# Mutating a minibinder against an AB hydrolase-1 domain

The target is an AB hydrolase-1 domain-containing protein from Chloroflexota, and the sequence used may be just one domain of it. The site centres on a strand running from K121 to I125, flanked by helices carrying L47, L51, A112, P116, L151 and Y155.

Target sequence: MTNNTNNPAGNYAAVNGINLYYEIHGTGEPLIMLHGGFGTFDMFAALSPALMRDHQVIGVDLYGHGRTAITDRAIDFEQMGDDIASLIQHLGLEKADVLGYSLGGAVALQTAIRHPERVNKLVLISAPFKHTGWHSETQTGMSSIALSSSLALLYMKPI

Starting minibinder: MEIYQLNIYDKGTVEILIINDKGEEYVYFKEGVTEEELDKIIEAFVSGDLEKIIKELKFKRIK

The two are predicted to dock like this:
């Protein structure tokens, strides 16, 4: 018996007034994976096994998504970035690699901007994943370019 | 901090942005990237062997 999530890898971190759902898979260098809008960690199901071979993959359901319940706190990318930094500290990690897709890319970027000492490598992915259990289905050809090169440079100013 | 951005468009069109610790920007481009190739690229972003995969998959440098 692990926790109250029905997932033996699942757990909750009480951070910043929320109960943030996360899963830990594999061992090695810590890698936090942040899903896109309307998603959960489950969207990475096709990709994460390859990464689990060489990394401690830390999957997250972002605030207000999936197994992370919304509270009276507003949806705010800066605060969600703070949640990720708090999770890193909660897990006893000095720093971690952070990968974010679309909305999760914006959160990953805020984590790196606001807490650069907590982020080793930042990986931003702007398109949906086909095998992740995405509800978006046939993909409308949509590339969720929420983080264009110009926008990424704006958020990645020296701190 | 090293920063990597992967932009994915229709028909396997992929753009890779790398910003190194000195703030220097490198941009690579390729059309027709498959899902299997994309998984290798993402794994390489994390594992740090990205230059090798960029060459192996024959991305064009455009910046």
């Amino acid at each position: 018996m692990t926790n109250n999530t029905n997932n033996p890898a699942g757990n909750y971190a009480a951070v910043n007034g929320i109960n943030l759902y996360y899963e830990i898979h594999g061992t090695g260098e810590p890698l936090i994976m942040l899903h896109g809008g309307f998603g959960t960690f489950d969207m990475f199901a096709a990709l994460s096994p390859a990464l689990m071979r060489d990394h401690q993959v830390i999957g997250v359901d972002l605030y207000g998504h999936g197994r992370t319940a919304i509270t009276d706190r507003a949806i705010d990318f800066e605060q969600m970035g703070d949640d990720i930094a708090s999770l890193i500290q909660h897990l006893g990690l000095e720093k971690a690699d952070v990968l974010g897709y679309s909305l999760g890319g914006a959160v990953a970027l805020q984590t790196a901007i606001r807490h650069p000492e907590r982020v080793n490598k930042l990986v931003l992915i702007s398109a949906p994943f086909k095998h992740t259990g995405w509800h978006s289905e046939t993909q409308t050809g949509m590339s969720s370019i929420a983080l264009s090169s110009s926008l990424a440079l704006l958020y990645m100013k020296p701190i | 901090m090293e920063i990597y951005q992967l932009n994915i468009y229709d028909k396997g069109t992929v753009e890779i942005l790398i910003i190194n610790d000195k703030g220097e920007e490198y941009v690579y481009f390729k059309e027709g990237v498959t899902e299997e190739e994309l998984d290798k690229i993402i794994e390489a972003f994390v594992s740090g062997d990205l230059e090798k995969i960029i060459k192996e998959l024959k991305f064009k440098r455009i910046k």

In the 63-residue starting design, the first strand pairs with the target's L122, L124 and S126 through backbone hydrogen bonds. The binder's M1 rests against target A112, P116 and V119, while its first helix covers L31, L47 and L51.

Each candidate carries mutations in the binder and is compared with the parent sequence, the best design so far. All structures and binding effects here come from computational prediction, not measurement.

## Y to F at position 4, I to F at position 42

Placing F at both positions is predicted to leave binding about the same. F4 keeps the strand's backbone bonds and its contacts with target K121 and V123, so the hydroxyl seems dispensable. In the helix, F42 retains target I125 but trades L47 for F129 as the pose shifts. The parent sequence stays.

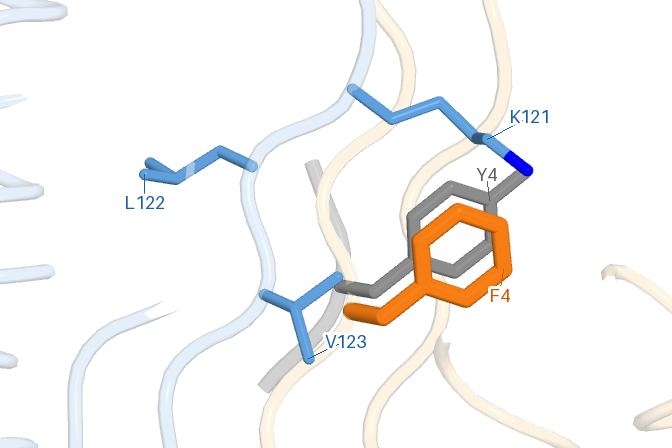
Y to F at position 4 beside target K121, L122 and V123, with the old side chain gray, the new one orange and target residues blue. In every panel, a dashed line is a polar contact in that particular model; the text follows the consensus of the predictions, so the two can differ.

## E to I at position 35, V to A at position 46

These helix mutations together have little predicted effect and are not kept. E35 only grazes the target, and I35 makes no lasting contact. A46 gives up valine's packing against target L31, L51 and H55, and its backbone bond moves from K121 to H55. The shifted pose may compensate.

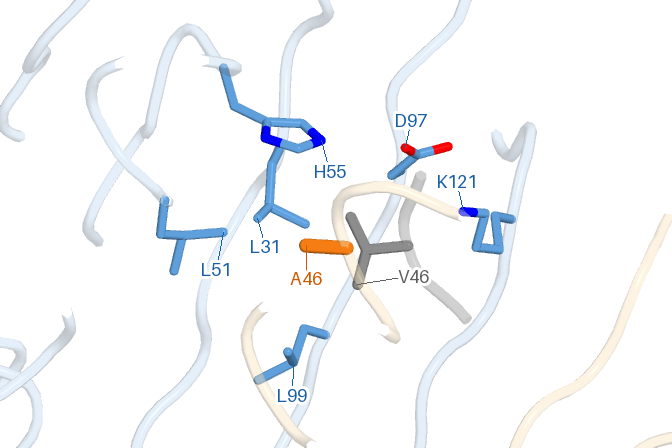
V to A at position 46, with target L31, L51, H55 and K121.

## G to A at position 48

Adding a methyl group in this loop leaves predicted binding essentially unchanged. Either residue merely brushes target K121, although the pose moves and the binder's Y4 loses target V123. Glycine stays.

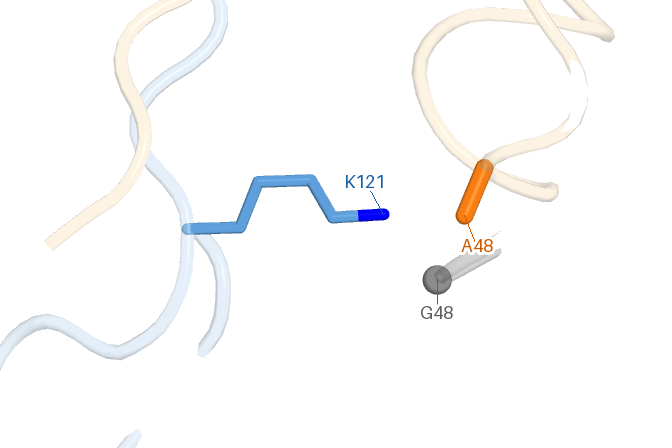
G to A at position 48, with target K121.

## I to P at position 8

Proline in the first strand is predicted to strengthen binding. I8 lightly touches target I125, S126 and A127; in the shifted pose, P8 skims S126 through F129 and M142. These slight contacts hardly explain the gain, but proline may fix the backbone favorably just beyond the paired segment. This candidate becomes the parent sequence.

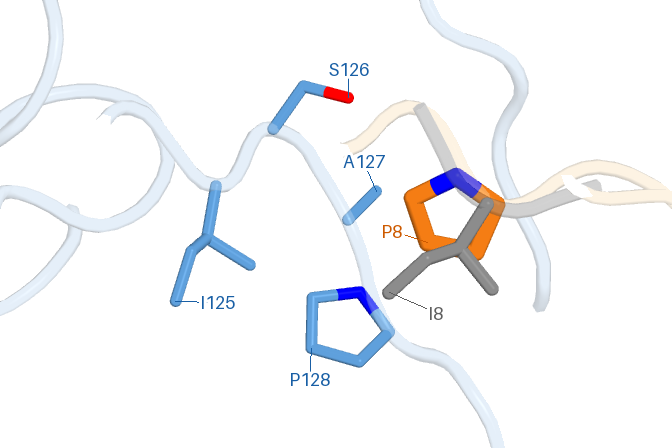
I to P at position 8, with target I125, S126, A127 and P128.

## L to H at position 6, E to D at position 35

This pair is predicted to weaken binding sharply, and the candidate cannot be placed reliably. In the parent sequence, L6 bonds to the backbone of target L124 and S126 and lies against I125, while E35 has no lasting contact. A polar ring on that hydrophobic surface is the likelier culprit, though neither mutation is tested alone. Both are discarded.

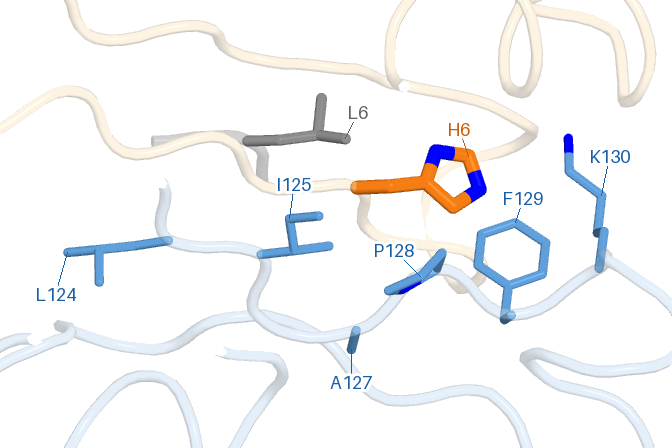
L to H at position 6, overlaid on the parent pose near target L124, I125 and F129.

## Y to R at position 4, Y to F at position 9

With R4 and F9, predicted binding is much weaker, and no dependable pose emerges. The parent's Y4 lies against target K121, so arginine could bring like charges together. Y9 only skims target F129 and S144, but losing its hydroxyl cannot be excluded as a cause. Neither mutation is kept.

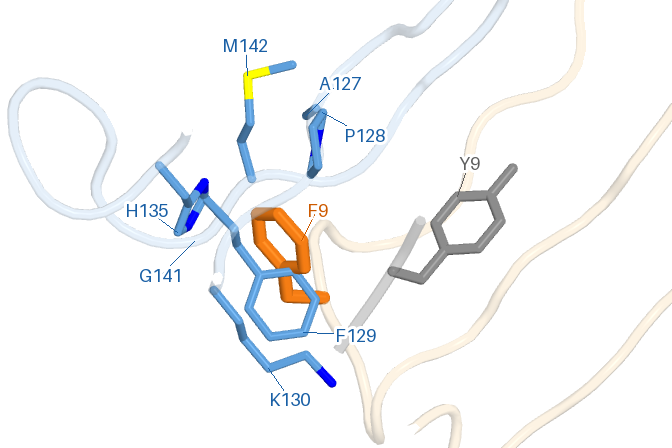
Y to F at position 9, overlaid on the parent pose near target F129, H135 and M142.

## K to D at position 11

Reversing this loop charge makes no real difference to predicted binding. The pose shifts, but neither residue holds a contact with the target, and lysine remains.

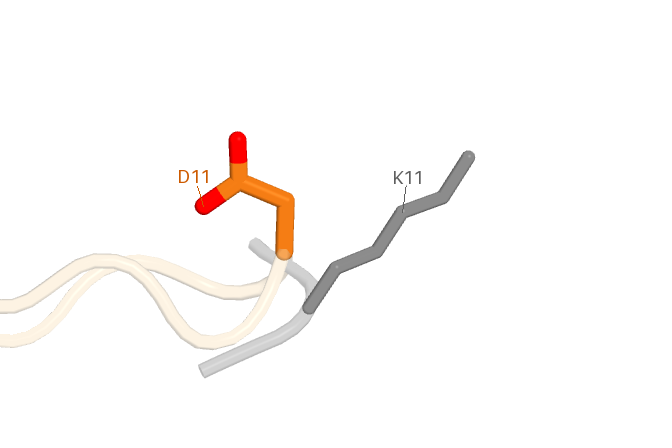
K to D at position 11, with the old binder overlaid on the new pose and no target residue close enough to draw.

## Q to V at position 5, G to D at position 12

The candidate with V5 and D12 is predicted to weaken binding and is dropped. Its pose is uncertain. Valine may be too short to replace Q5 against target L124 and L147. Alternatively, G12, which has no steady target contact, may allow a backbone shape at the start of the second strand that aspartate resists.

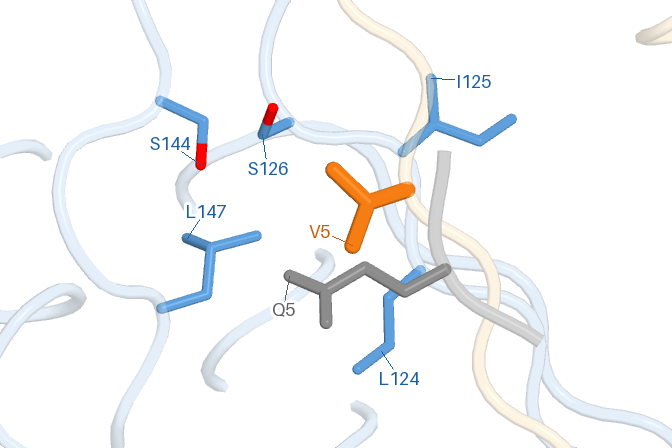
Q to V at position 5, overlaid on the parent pose near target L124, S126 and L147.

## F to M at position 45

Methionine at this helix position is predicted to strengthen binding substantially. Both residues make a backbone bond to target K121 and sit against V123, so the contacts alone do not explain it. A flexible chain may fit beside the target strand more easily than a rigid ring. M45 joins P8 in the parent sequence.

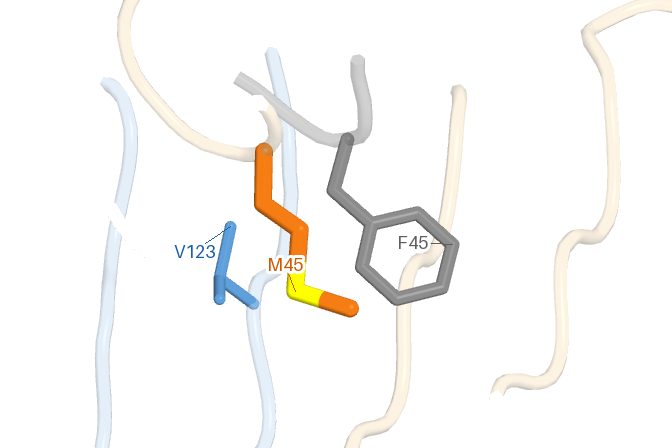
F to M at position 45, with target V123.

## F to I at position 29

Predicted binding holds level with isoleucine in the third strand. Neither side chain engages the target consistently, and F29 is retained.

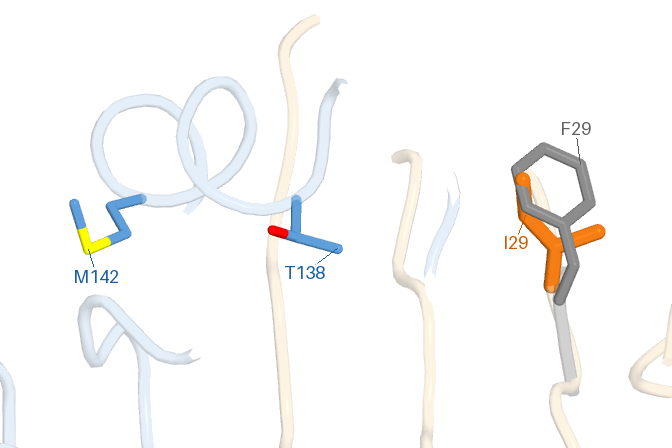
F to I at position 29, with target T138 and M142.

## E to K at position 25

This third-strand charge reversal is predicted to be neutral. E25 grazes target H131, whereas K25 grazes L153 and L154 in a shifted pose. Both contacts seem too marginal to matter, and the parent sequence stands.

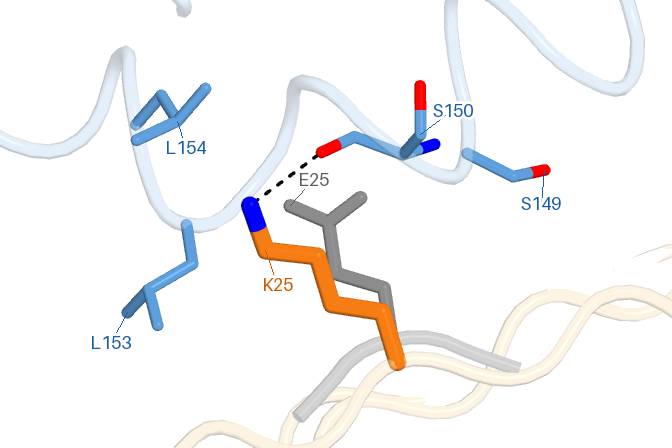
E to K at position 25, with the old binder overlaid on the new pose near target L153 and L154.

## Q to I at position 5, E to V at position 43

Together, I5 and V43 are predicted to strengthen binding. I5 keeps target L124 but gives up glutamine's contact with F129 and hydrogen bond to the A127 backbone. In the helix, E43 lies against target A50, whereas V43 meets L51. The binder's M1, I3 and Y9 also gain target L122, L151 and T140, respectively.

Both mutations put hydrophobic side chains against leucines, a plausible source of the gain, though their shares cannot be separated. Both enter the parent sequence.

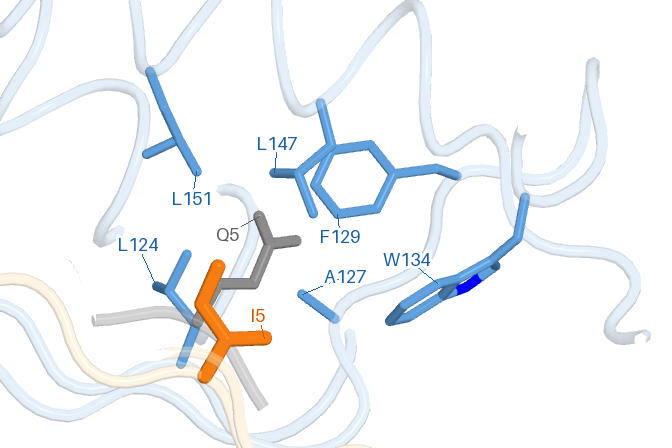
Q to I at position 5, with target L124, A127, F129 and L147.

## Y to L at position 4, S to N at position 47

Combining L4 with N47 is predicted to weaken binding greatly. L4 keeps the strand pairing but moves from target K121 to V123. At the helix end, N47 brushes target D54 as well as serine's neighbors, H55 and K121. The pose shifts: the binder's M45 and V46 gain contacts, but M1 loses target A112, P116 and L122. Losing that hydrophobic anchor may explain the drop, and the candidate is set aside.

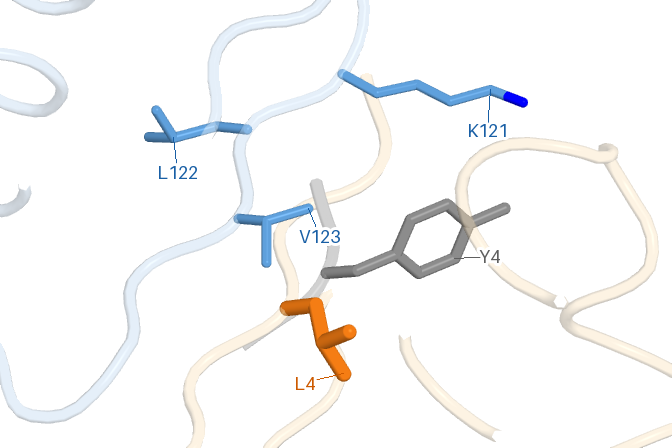
Y to L at position 4, with target K121, L122 and V123.

## Y to L at position 4

On its own, L4 leaves predicted binding about where it was. It preserves the backbone bonds and the contact with target K121. As the pose adjusts, the binder's I3 loses target L151 and Y155, while I5 gains F129 and I19 gains W134. The preceding loss therefore points to N47, alone or combined with L4. Y4 stays.

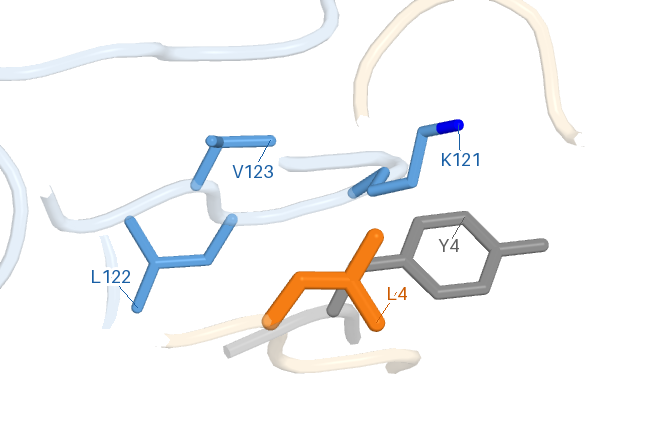
Y to L at position 4 as a single mutation, with target K121, L122 and V123.

## Y to L at position 4, M to F at position 45

Pairing L4 with F45 is predicted to weaken binding. L4 again moves from target K121 to V123, while F45 keeps methionine's contacts and also leans on K121. The binder's M1 again loses target A112, P116 and L122. Since L4 alone is tolerated, the ring at 45 probably contributes, perhaps through their shared contact with V123. Neither is adopted.

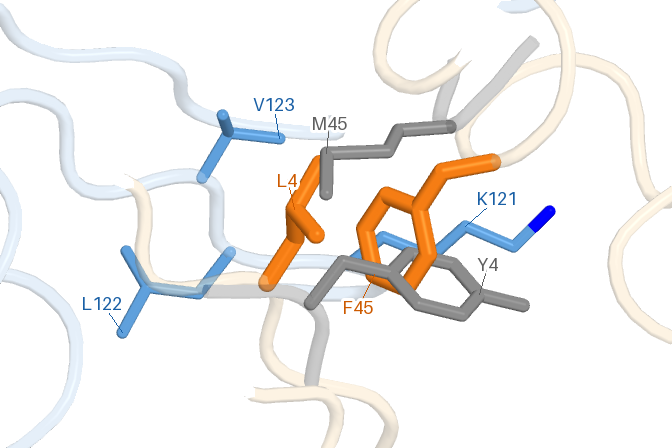
Y to L at position 4 and M to F at position 45, with target K121, L122 and V123.

## I to M at position 53

Methionine in the second helix produces no appreciable change in predicted binding. Neither residue has a stable target contact, although the binder's Y9 loses target T140 and D39 loses L47. I53 stays.

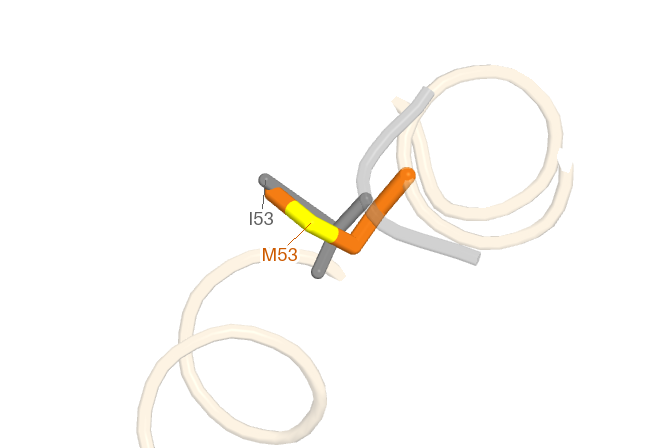
I to M at position 53, with no target residue close enough to draw.

## V to A at position 14, M to F at position 45

With A14 and F45, binding is predicted to stay about the same. Position 14, in the second strand, has no steady target contact either way. F45 keeps target K121 and V123 and also reaches I125 in a shifted pose. Methionine's advantage thus appears to depend on the surrounding sequence. The parent sequence is unchanged.

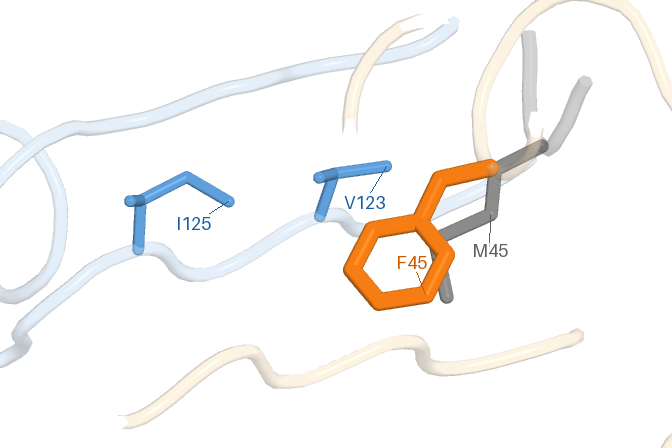
M to F at position 45, with target V123 and I125.

## I to V at position 41

Shortening this first-helix side chain is predicted to be neutral. Neither residue holds a target contact, though the pose moves and the binder's Y9 loses target T140. The mutation is not kept.

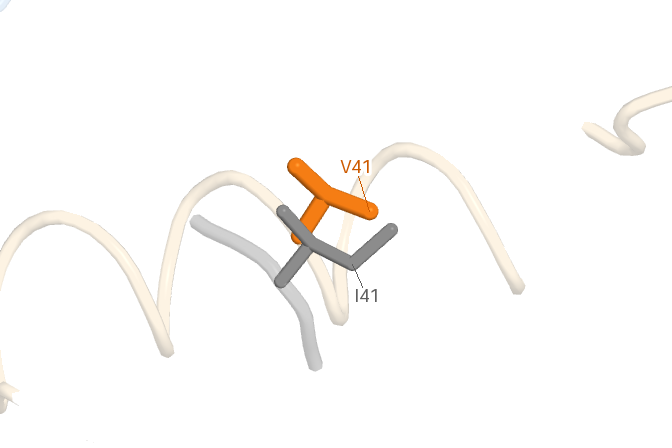
I to V at position 41, with no target residue close enough to draw.

## The final design and what the target wants

The best design carries Q to I at position 5, I to P at position 8, E to V at position 43 and F to M at position 45. It is predicted to bind far more strongly than the start, with a confidently modelled interface.

Final sequence: MEIYILNPYDKGTVEILIINDKGEEYVYFKEGVTEEELDKIIVAMVSGDLEKIIKELKFKRIK

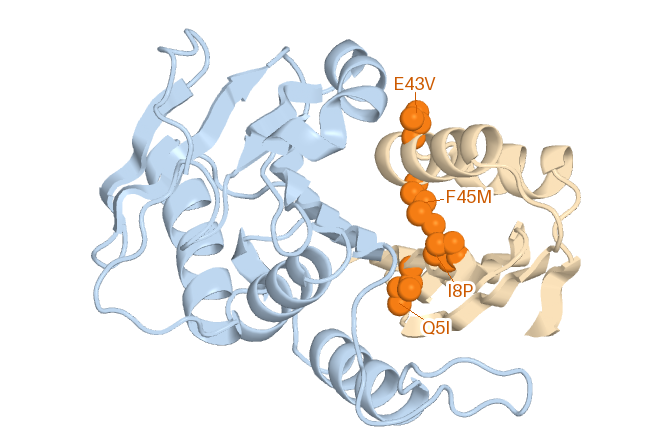
The whole final complex, with the target pale blue, the binder pale orange and side chains that differ from the start as orange spheres.

The predictions favor a binder strand whose positions 2, 4 and 6 pair with target L122, L124 and S126. Hydrophobic side chains line it: M1 against target A112, P116 and V119, I3 against L122, L151 and Y155, I5 against L124, and L6 against I125. Proline is favored at 8, and position 4 accepts Y, F or, depending on its neighbors, L. From the second strand, L17 and I19 cover target W134, L151 and Y155.

The favored helix face is also hydrophobic, with I42 on target L47 and I125, V43 on L51, M45 on V123, and V46 on L31, L51 and H55. Positions 42 and 46 seem to allow some variation in size.

The predictions argue against mutations that dislodge M1. They also cast suspicion on R at 4, H at 6, N at 47, and V at 5 with D at 12, although each is seen only in a pair. Single mutations away from the interface, at 11, 29, 41 and 53, offer no predicted gain.